Binder substitutions against a 3D domain-containing protein

The target is a 3D domain-containing protein from Lachnospiraceae.

Target sequence: MKKSLTKIFAVTAIISTILSNAVYAAPKRGEKIGTFRVTAYTNYTRSGKYKNIPTAKGMMPKANHTVATNWKEIPAGSKIMIGDSDIVYTVEDTGNFTGLVDIYMGSYGAMQEWGMHRLPVYRVIEE

Starting minibinder: MKEYEITLTVPKDFSEEKQQEFIDAVYEFAKDANVNAAVYVSSDGETNTIVAFIQVPEDEDEQ

This is the structural model for those sequences.
Amino acid sequence: MKKSLTKIFAVTAIISTILSNAVYAAPKRGEKIGTFRVTAYTNYTRSGKYKNIPTAKGMMPKANHTVATNWKEIPAGSKIMIGDSDIVYTVEDTGNFTGLVDIYMGSYGAMQEWGMHRLPVYRVIEE
Amino acid sequence: MKEYEITLTVPKDFSEEKQQEFIDAVYEFAKDANVNAAVYVSSDGETNTIVAFIQVPEDEDEQ
Repeated sequence: MKKSLTKIFAVTAIISTILSNAVYAAPKRGEKIGTFRVTAYTNYTRSGKYKNIPTAKGMMPKANHTVATNWKEIPAGSKIMIGDSDIVYTVEDTGNFTGLVDIYMGSYGAMQEWGMHRLPVYRVIEE
Repeated sequence: MKEYEITLTVPKDFSEEKQQEFIDAVYEFAKDANVNAAVYVSSDGETNTIVAFIQVPEDEDEQ
């Protein structure tokens, strides 16, 4: 009896902890890295030549996820938030331009509509 | 670093393929010249604007 109740309590505590962390794991803006030129790029409208171009990490870029940075400024694998957007981007691609964050977008039209903005860029806080 | 800006304005119906060829040419130029480049495109509804920024090291300065 006592041993079974101890195991049930331990499992319950573990599950509760996991659920609590999942509820409170929303991304938050942390340290401001700086103010960057924020541009956009795509390979969707590039007929044949540029379709399915992998990122520098060898993976296909994803809209609302992939950004390219100079890795000396914002290292590969970093998670960032940009301006007032709640989107968490991951640095999966690279470029050598200083002071730039380049957002992968899924179409030429989206890229063109974005244009360029100068925006604060923040490191994402992980618990 | 010294920065330069190049702007190309074309009519809205100028093909996306040709606009991308210009963008690609900027990056190839930058690669060949060992300078940094960034390009963005925007539209005002009548014309498309392609802007290239070029960053040039003043004297190979990361020694």

All structures and binding changes here come from a model's prediction of each variant's interface, not from measurement.

Round 1 changes binder Tyr40 to Asn, and the predicted affinity trails that of the parent sequence, meaning the best design so far. Tyr40, on the binder's second strand, lies against target Thr39, Gly115 and Met116. Asn hydrogen-bonds to the Gly115 backbone but loses Met116. Although hydrogen bonds also appear elsewhere, they seem not to replace the broad aromatic surface.

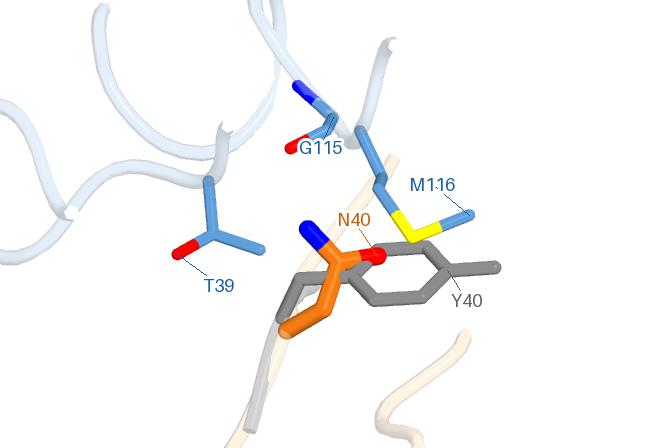
Tyr40 to Asn beside target Thr39, Gly115 and Met116, with the old side chain gray, the new one orange and target residues blue. In every panel, a dashed line is a polar contact in that particular model; some don't hold up in repeat predictions, and the text doesn't count them.

Round 2 combines Ala37 to Arg, Tyr40 to Asp and Ile54 to Thr, and binding is probably far looser than the parent's. The model cannot place this binder reliably. Ala37 and Ile54 only graze target Phe97, while Asp puts a charge where the Tyr40 ring meets Met116. That is a plausible cost, but the three effects cannot be separated.

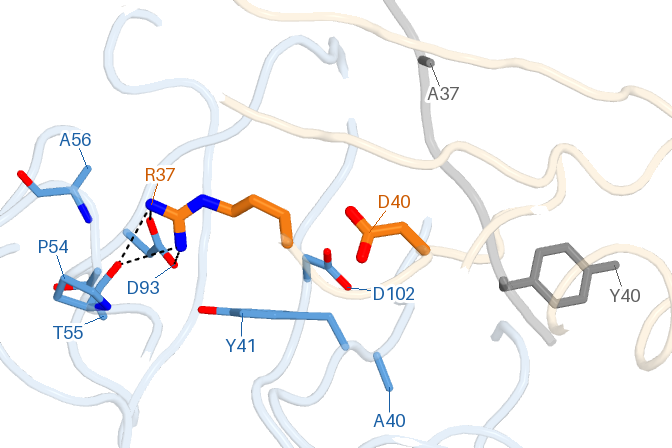
Tyr40 to Asp and Ala37 to Arg, with target residues including Ala40, Tyr41, Asp93 and Asp102.

For the Ala38 to Arg variant in round 3, predicted affinity falls sharply. Ala38, on the second strand, rests against the target's hydrophobic Phe97 and Leu100. The variant has no dependable binding position, perhaps because arginine's wide guanidinium group fits this site poorly.

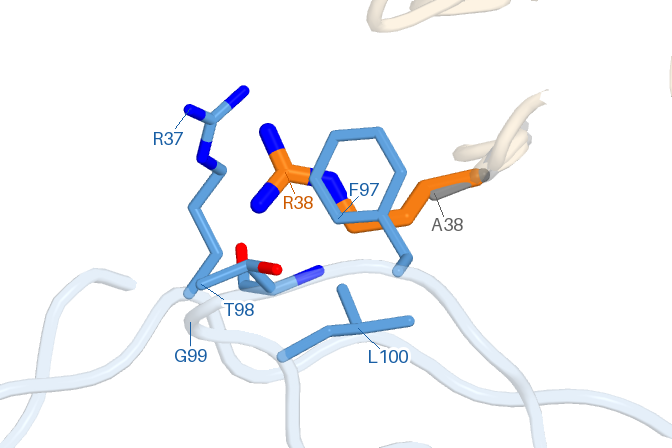
Ala38 to Arg, overlaid on the earlier pose near target Arg37, Phe97 and Leu100.

In round 4, Glu3 to Trp greatly reduces predicted binding. Glu3, on the first strand, forms a salt bridge with target Arg37, which a neutral indole cannot do. The binder docks differently, with Trp3 just brushing target Ala56, so the charge pair may help set its orientation.

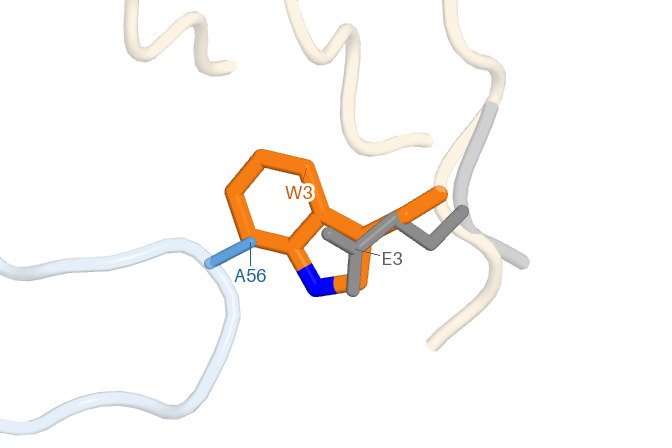
Glu3 to Trp near target Ala56, with the old binder overlaid on the new pose.

The binder with Ala38 to Ser, in round 5, is a much weaker predicted hit than the parent, and its placement is uncertain. Serine is scarcely larger than alanine, so bulk is an unlikely cause. A hydroxyl held against target Phe97 and Leu100 may give up water without finding a partner.

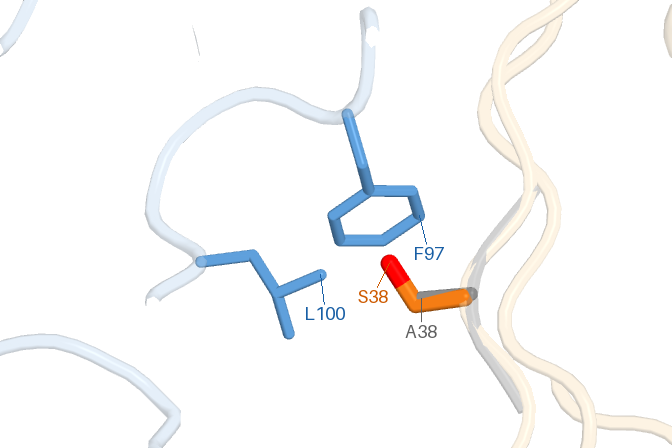
Ala38 to Ser, overlaid on the earlier pose beside target Phe97 and Leu100.

Round 6 tries Val41 to Ile: essentially no change in predicted binding. Val41, on the second strand, meets the target helix at Tyr108, Met111 and Gln112. Ile keeps Tyr108 and Gln112 but loses Met111, while binder Gln19 also leaves Tyr108. The extra carbon brings no evident benefit, and the parent stays.

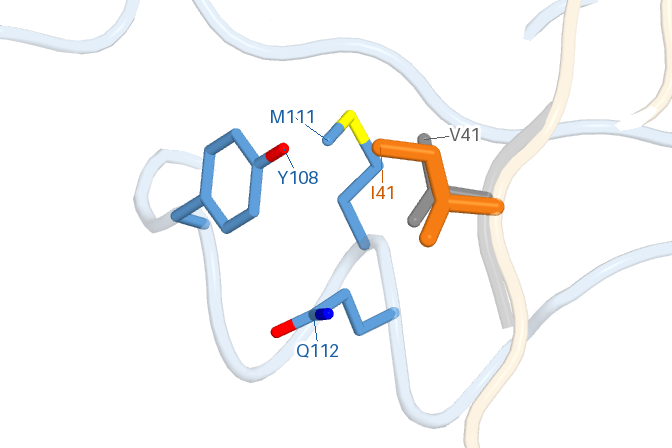
Val41 to Ile against target Tyr108, Met111 and Gln112.

The predicted affinity conferred by Val41 to Pro, in round 7, exceeds the parent's. Proline touches the same helix residues as valine. Elsewhere, binder Gln20 and Ile23 now reach target Tyr108, and binder Phe53 reaches Met116. Proline often disrupts strands, but here its compact ring may let the surfaces settle closer. This variant becomes the parent sequence.

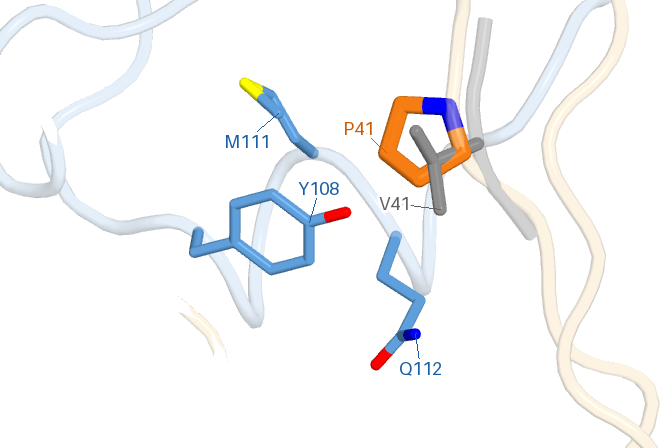
Val41 to Pro against target Tyr108, Met111 and Gln112.

Round 8 changes Ser42 to Asn, and binding is probably indistinguishable from the parent's. Both side chains only skim target Gln112 and Gly115, suggesting that this strand position contributes little. Ser42 is retained.

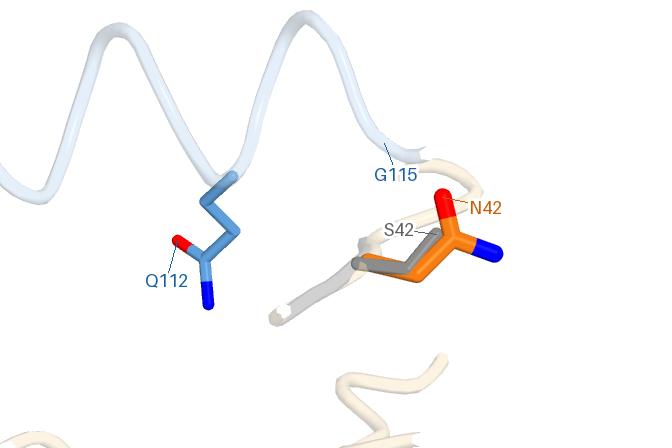
Ser42 to Asn near target Gln112 and Gly115.

For Ser43 to Ala in round 9, predicted affinity drops steeply, and the model finds no convincing complex. Ser43, further along the second strand, lies against target Gln112 and shares a backbone-to-backbone hydrogen bond with it. Alanine could make that bond too, so the contacts do not explain the loss. The hydroxyl may support the local shape.

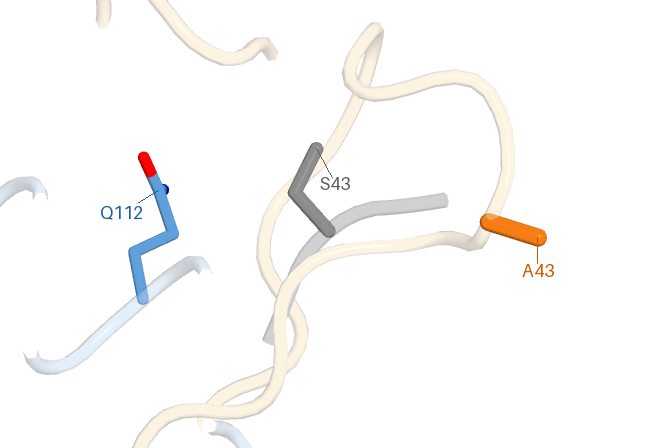
Ser43 to Ala, overlaid on the earlier pose beside target Gln112.

In round 10, Ser43 to Thr does not appreciably alter predicted binding. Threonine preserves the backbone bond and packing with target Gln112 and also touches Glu113. Its tolerance fits the idea that a hydroxyl matters here. The parent keeps serine.

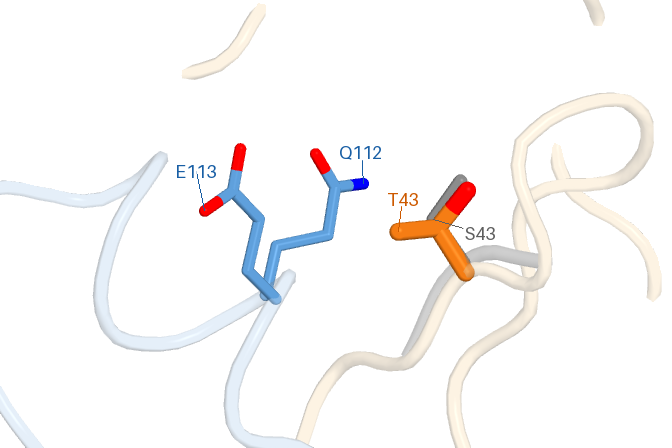
Ser43 to Thr with target Gln112 and Glu113.

Round 11's binder, with Asn36 to Tyr, is a far weaker predicted hit than the parent. Asn36, on the second strand, hydrogen-bonds to the backbone of target Asn96 and nestles against that loop residue and Phe97. With tyrosine, no reliable arrangement emerges, possibly because a large ring cannot reproduce the short amide's fit.

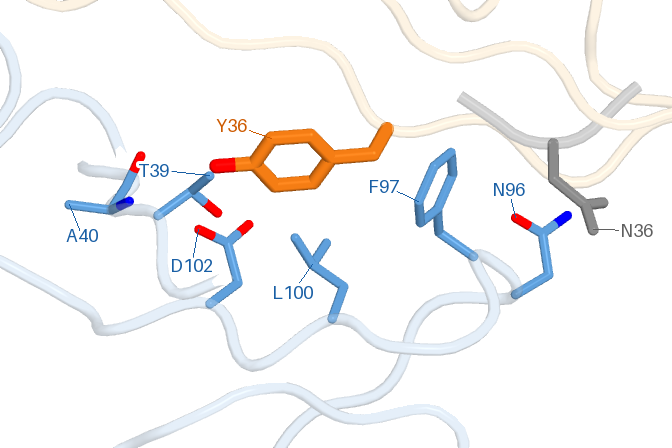
Asn36 to Tyr, overlaid on the earlier pose among target residues including Asn96, Phe97 and Leu100.

Round 12 brings Ala38 to Lys, Phe53 to Trp and Glu58 to Asp: a better predicted binder. Lys38 keeps alanine's contacts with target Phe97 and Leu100, adds Thr39, hydrogen-bonds to the Ala40 backbone and forms a salt bridge with Asp102. Its slim chain may cross the hydrophobic patch to polar partners that serine cannot reach and arginine's wider head suits poorly, although arginine was tried on an earlier parent.

On the third strand, Trp53 retains target Arg37, Phe97 and Met116 and adds Thr39. Loop position 58 makes no lasting target contact either way. The pose shifts, moving binder Glu16 and Gln19 from target Tyr108 to Arg46. No substitution can be credited alone, and all three enter the parent sequence.

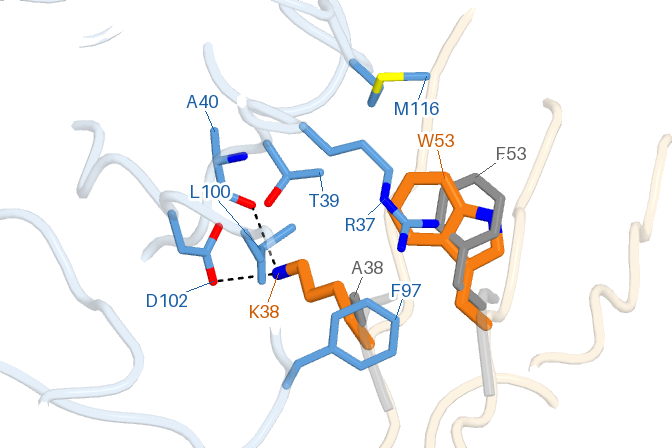
Phe53 to Trp and Ala38 to Lys, with target Arg37, Thr39, Ala40, Phe97, Leu100, Asp102 and Met116.

In round 13, the predicted affinity conferred by Glu3 to Arg, Asn36 to Leu and Asn48 to Val falls far short of the parent's, with no trustworthy placement. Arg3 would put like charge near target Arg37. Leu36 and Val48 lack the amides that hydrogen-bond to target Asn96 and Gln112, respectively. Any of these could contribute.

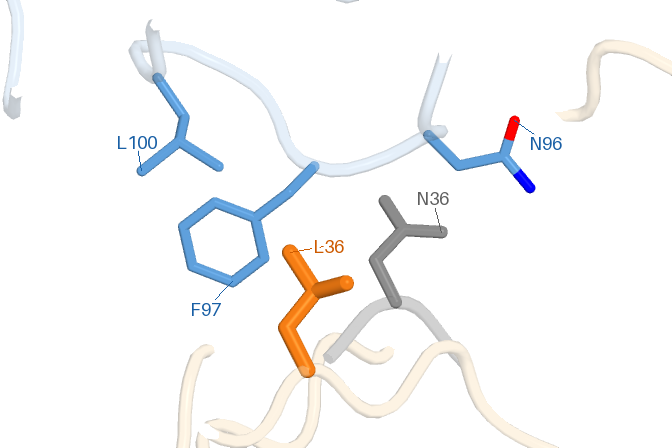
Asn36 to Leu, overlaid on the earlier pose beside target Asn96, Phe97 and Leu100.

Round 14 revisits Tyr40 to Asn, and binding is probably much looser than the current parent's. Tyr40 still covers target Thr39, Gly115 and Met116, but this time the Asn variant cannot be positioned with confidence. The ring appears important in both backgrounds, though the contacts do not show why losing it now costs more.

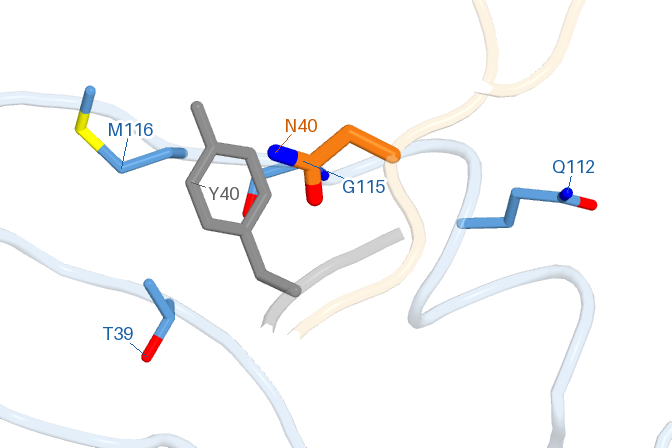
Tyr40 to Asn, overlaid on the earlier pose with target Thr39, Gln112, Gly115 and Met116.

For round 15's variant, with Glu16 to Asp, Pro41 to Phe and Asn48 to Leu, predicted affinity falls. Asp16, on the first helix, gains a salt bridge with target Arg46. However, Phe41 loses Met111, and Leu48, on the third strand, cannot keep the hydrogen bond to Gln112. Binder Ser43 also loses its backbone bond to Gln112, and Glu5 replaces Glu3 opposite target Arg37. A poorer fit along the target helix may outweigh the gains, though no single substitution is isolated.

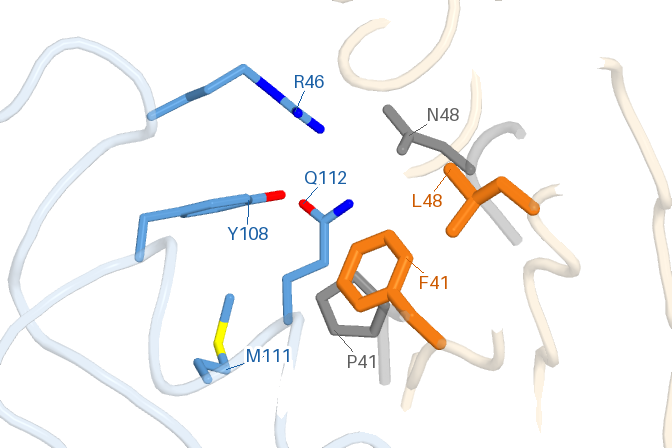
Pro41 to Phe and Asn48 to Leu, with target Arg46, Tyr108, Met111 and Gln112.

In round 16, Asn36 to Tyr, Ala37 to Val and Gln55 to Met together strongly reduce predicted binding and leave the docking unresolved. Ala37 hardly meets the target, whereas Gln55, on the third strand, touches Phe97 and makes hydrogen bonds to Thr98 that methionine is ill suited to keep. Tyr36 alone was very costly in round 11, so the other two may or may not add harm.

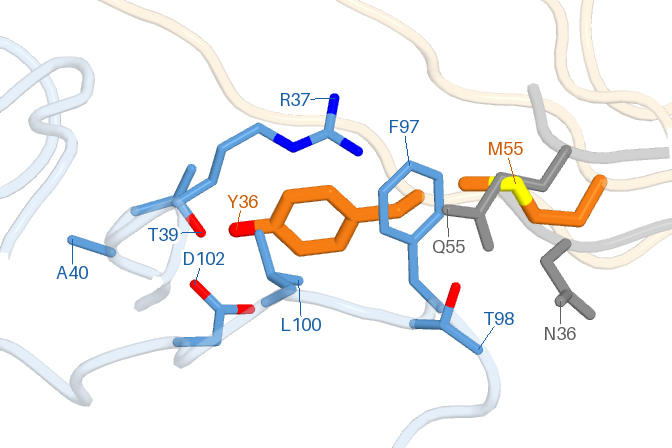
Asn36 to Tyr and Gln55 to Met, overlaid on the earlier pose near target residues including Phe97, Thr98 and Leu100.

The best design is the round 12 variant, carrying Ala38 to Lys, Val41 to Pro, Phe53 to Trp and Glu58 to Asp. It is predicted to bind far better than the start, with a confidently modelled interface.

Final sequence: MKEYEITLTVPKDFSEEKQQEFIDAVYEFAKDANVNAKVYPSSDGETNTIVAWIQVPDDEDEQ

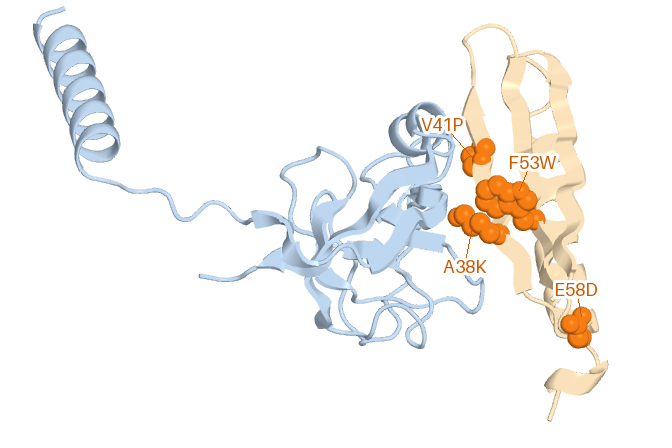
The final complex, with the target pale blue, the binder pale orange and side chains that differ from the start as orange spheres.

The predictions favor a binder whose second and third strands cover the target's Thr39, Phe97, Leu100 and Met116. That means tyrosine at binder position 40 and, as a jointly tested pair, tryptophan at 53 and lysine at 38 reaching target Asp102. Against the target helix, they favor compact proline at binder position 41 and serine or threonine at 43. The polar anchors to preserve are binder Glu3 opposite target Arg37 and Asn36 against Asn96. Binder Asn48 at target Gln112 and Gln55 at Thr98 look useful too, though they were changed only in combinations.

The predictions disfavor small polar residues at binder position 40, arginine or serine at 38, alanine at 43, and bulky aromatics at 3 or 36. A new hydrogen bond or salt bridge does not ensure better predicted binding when existing contacts are lost with it.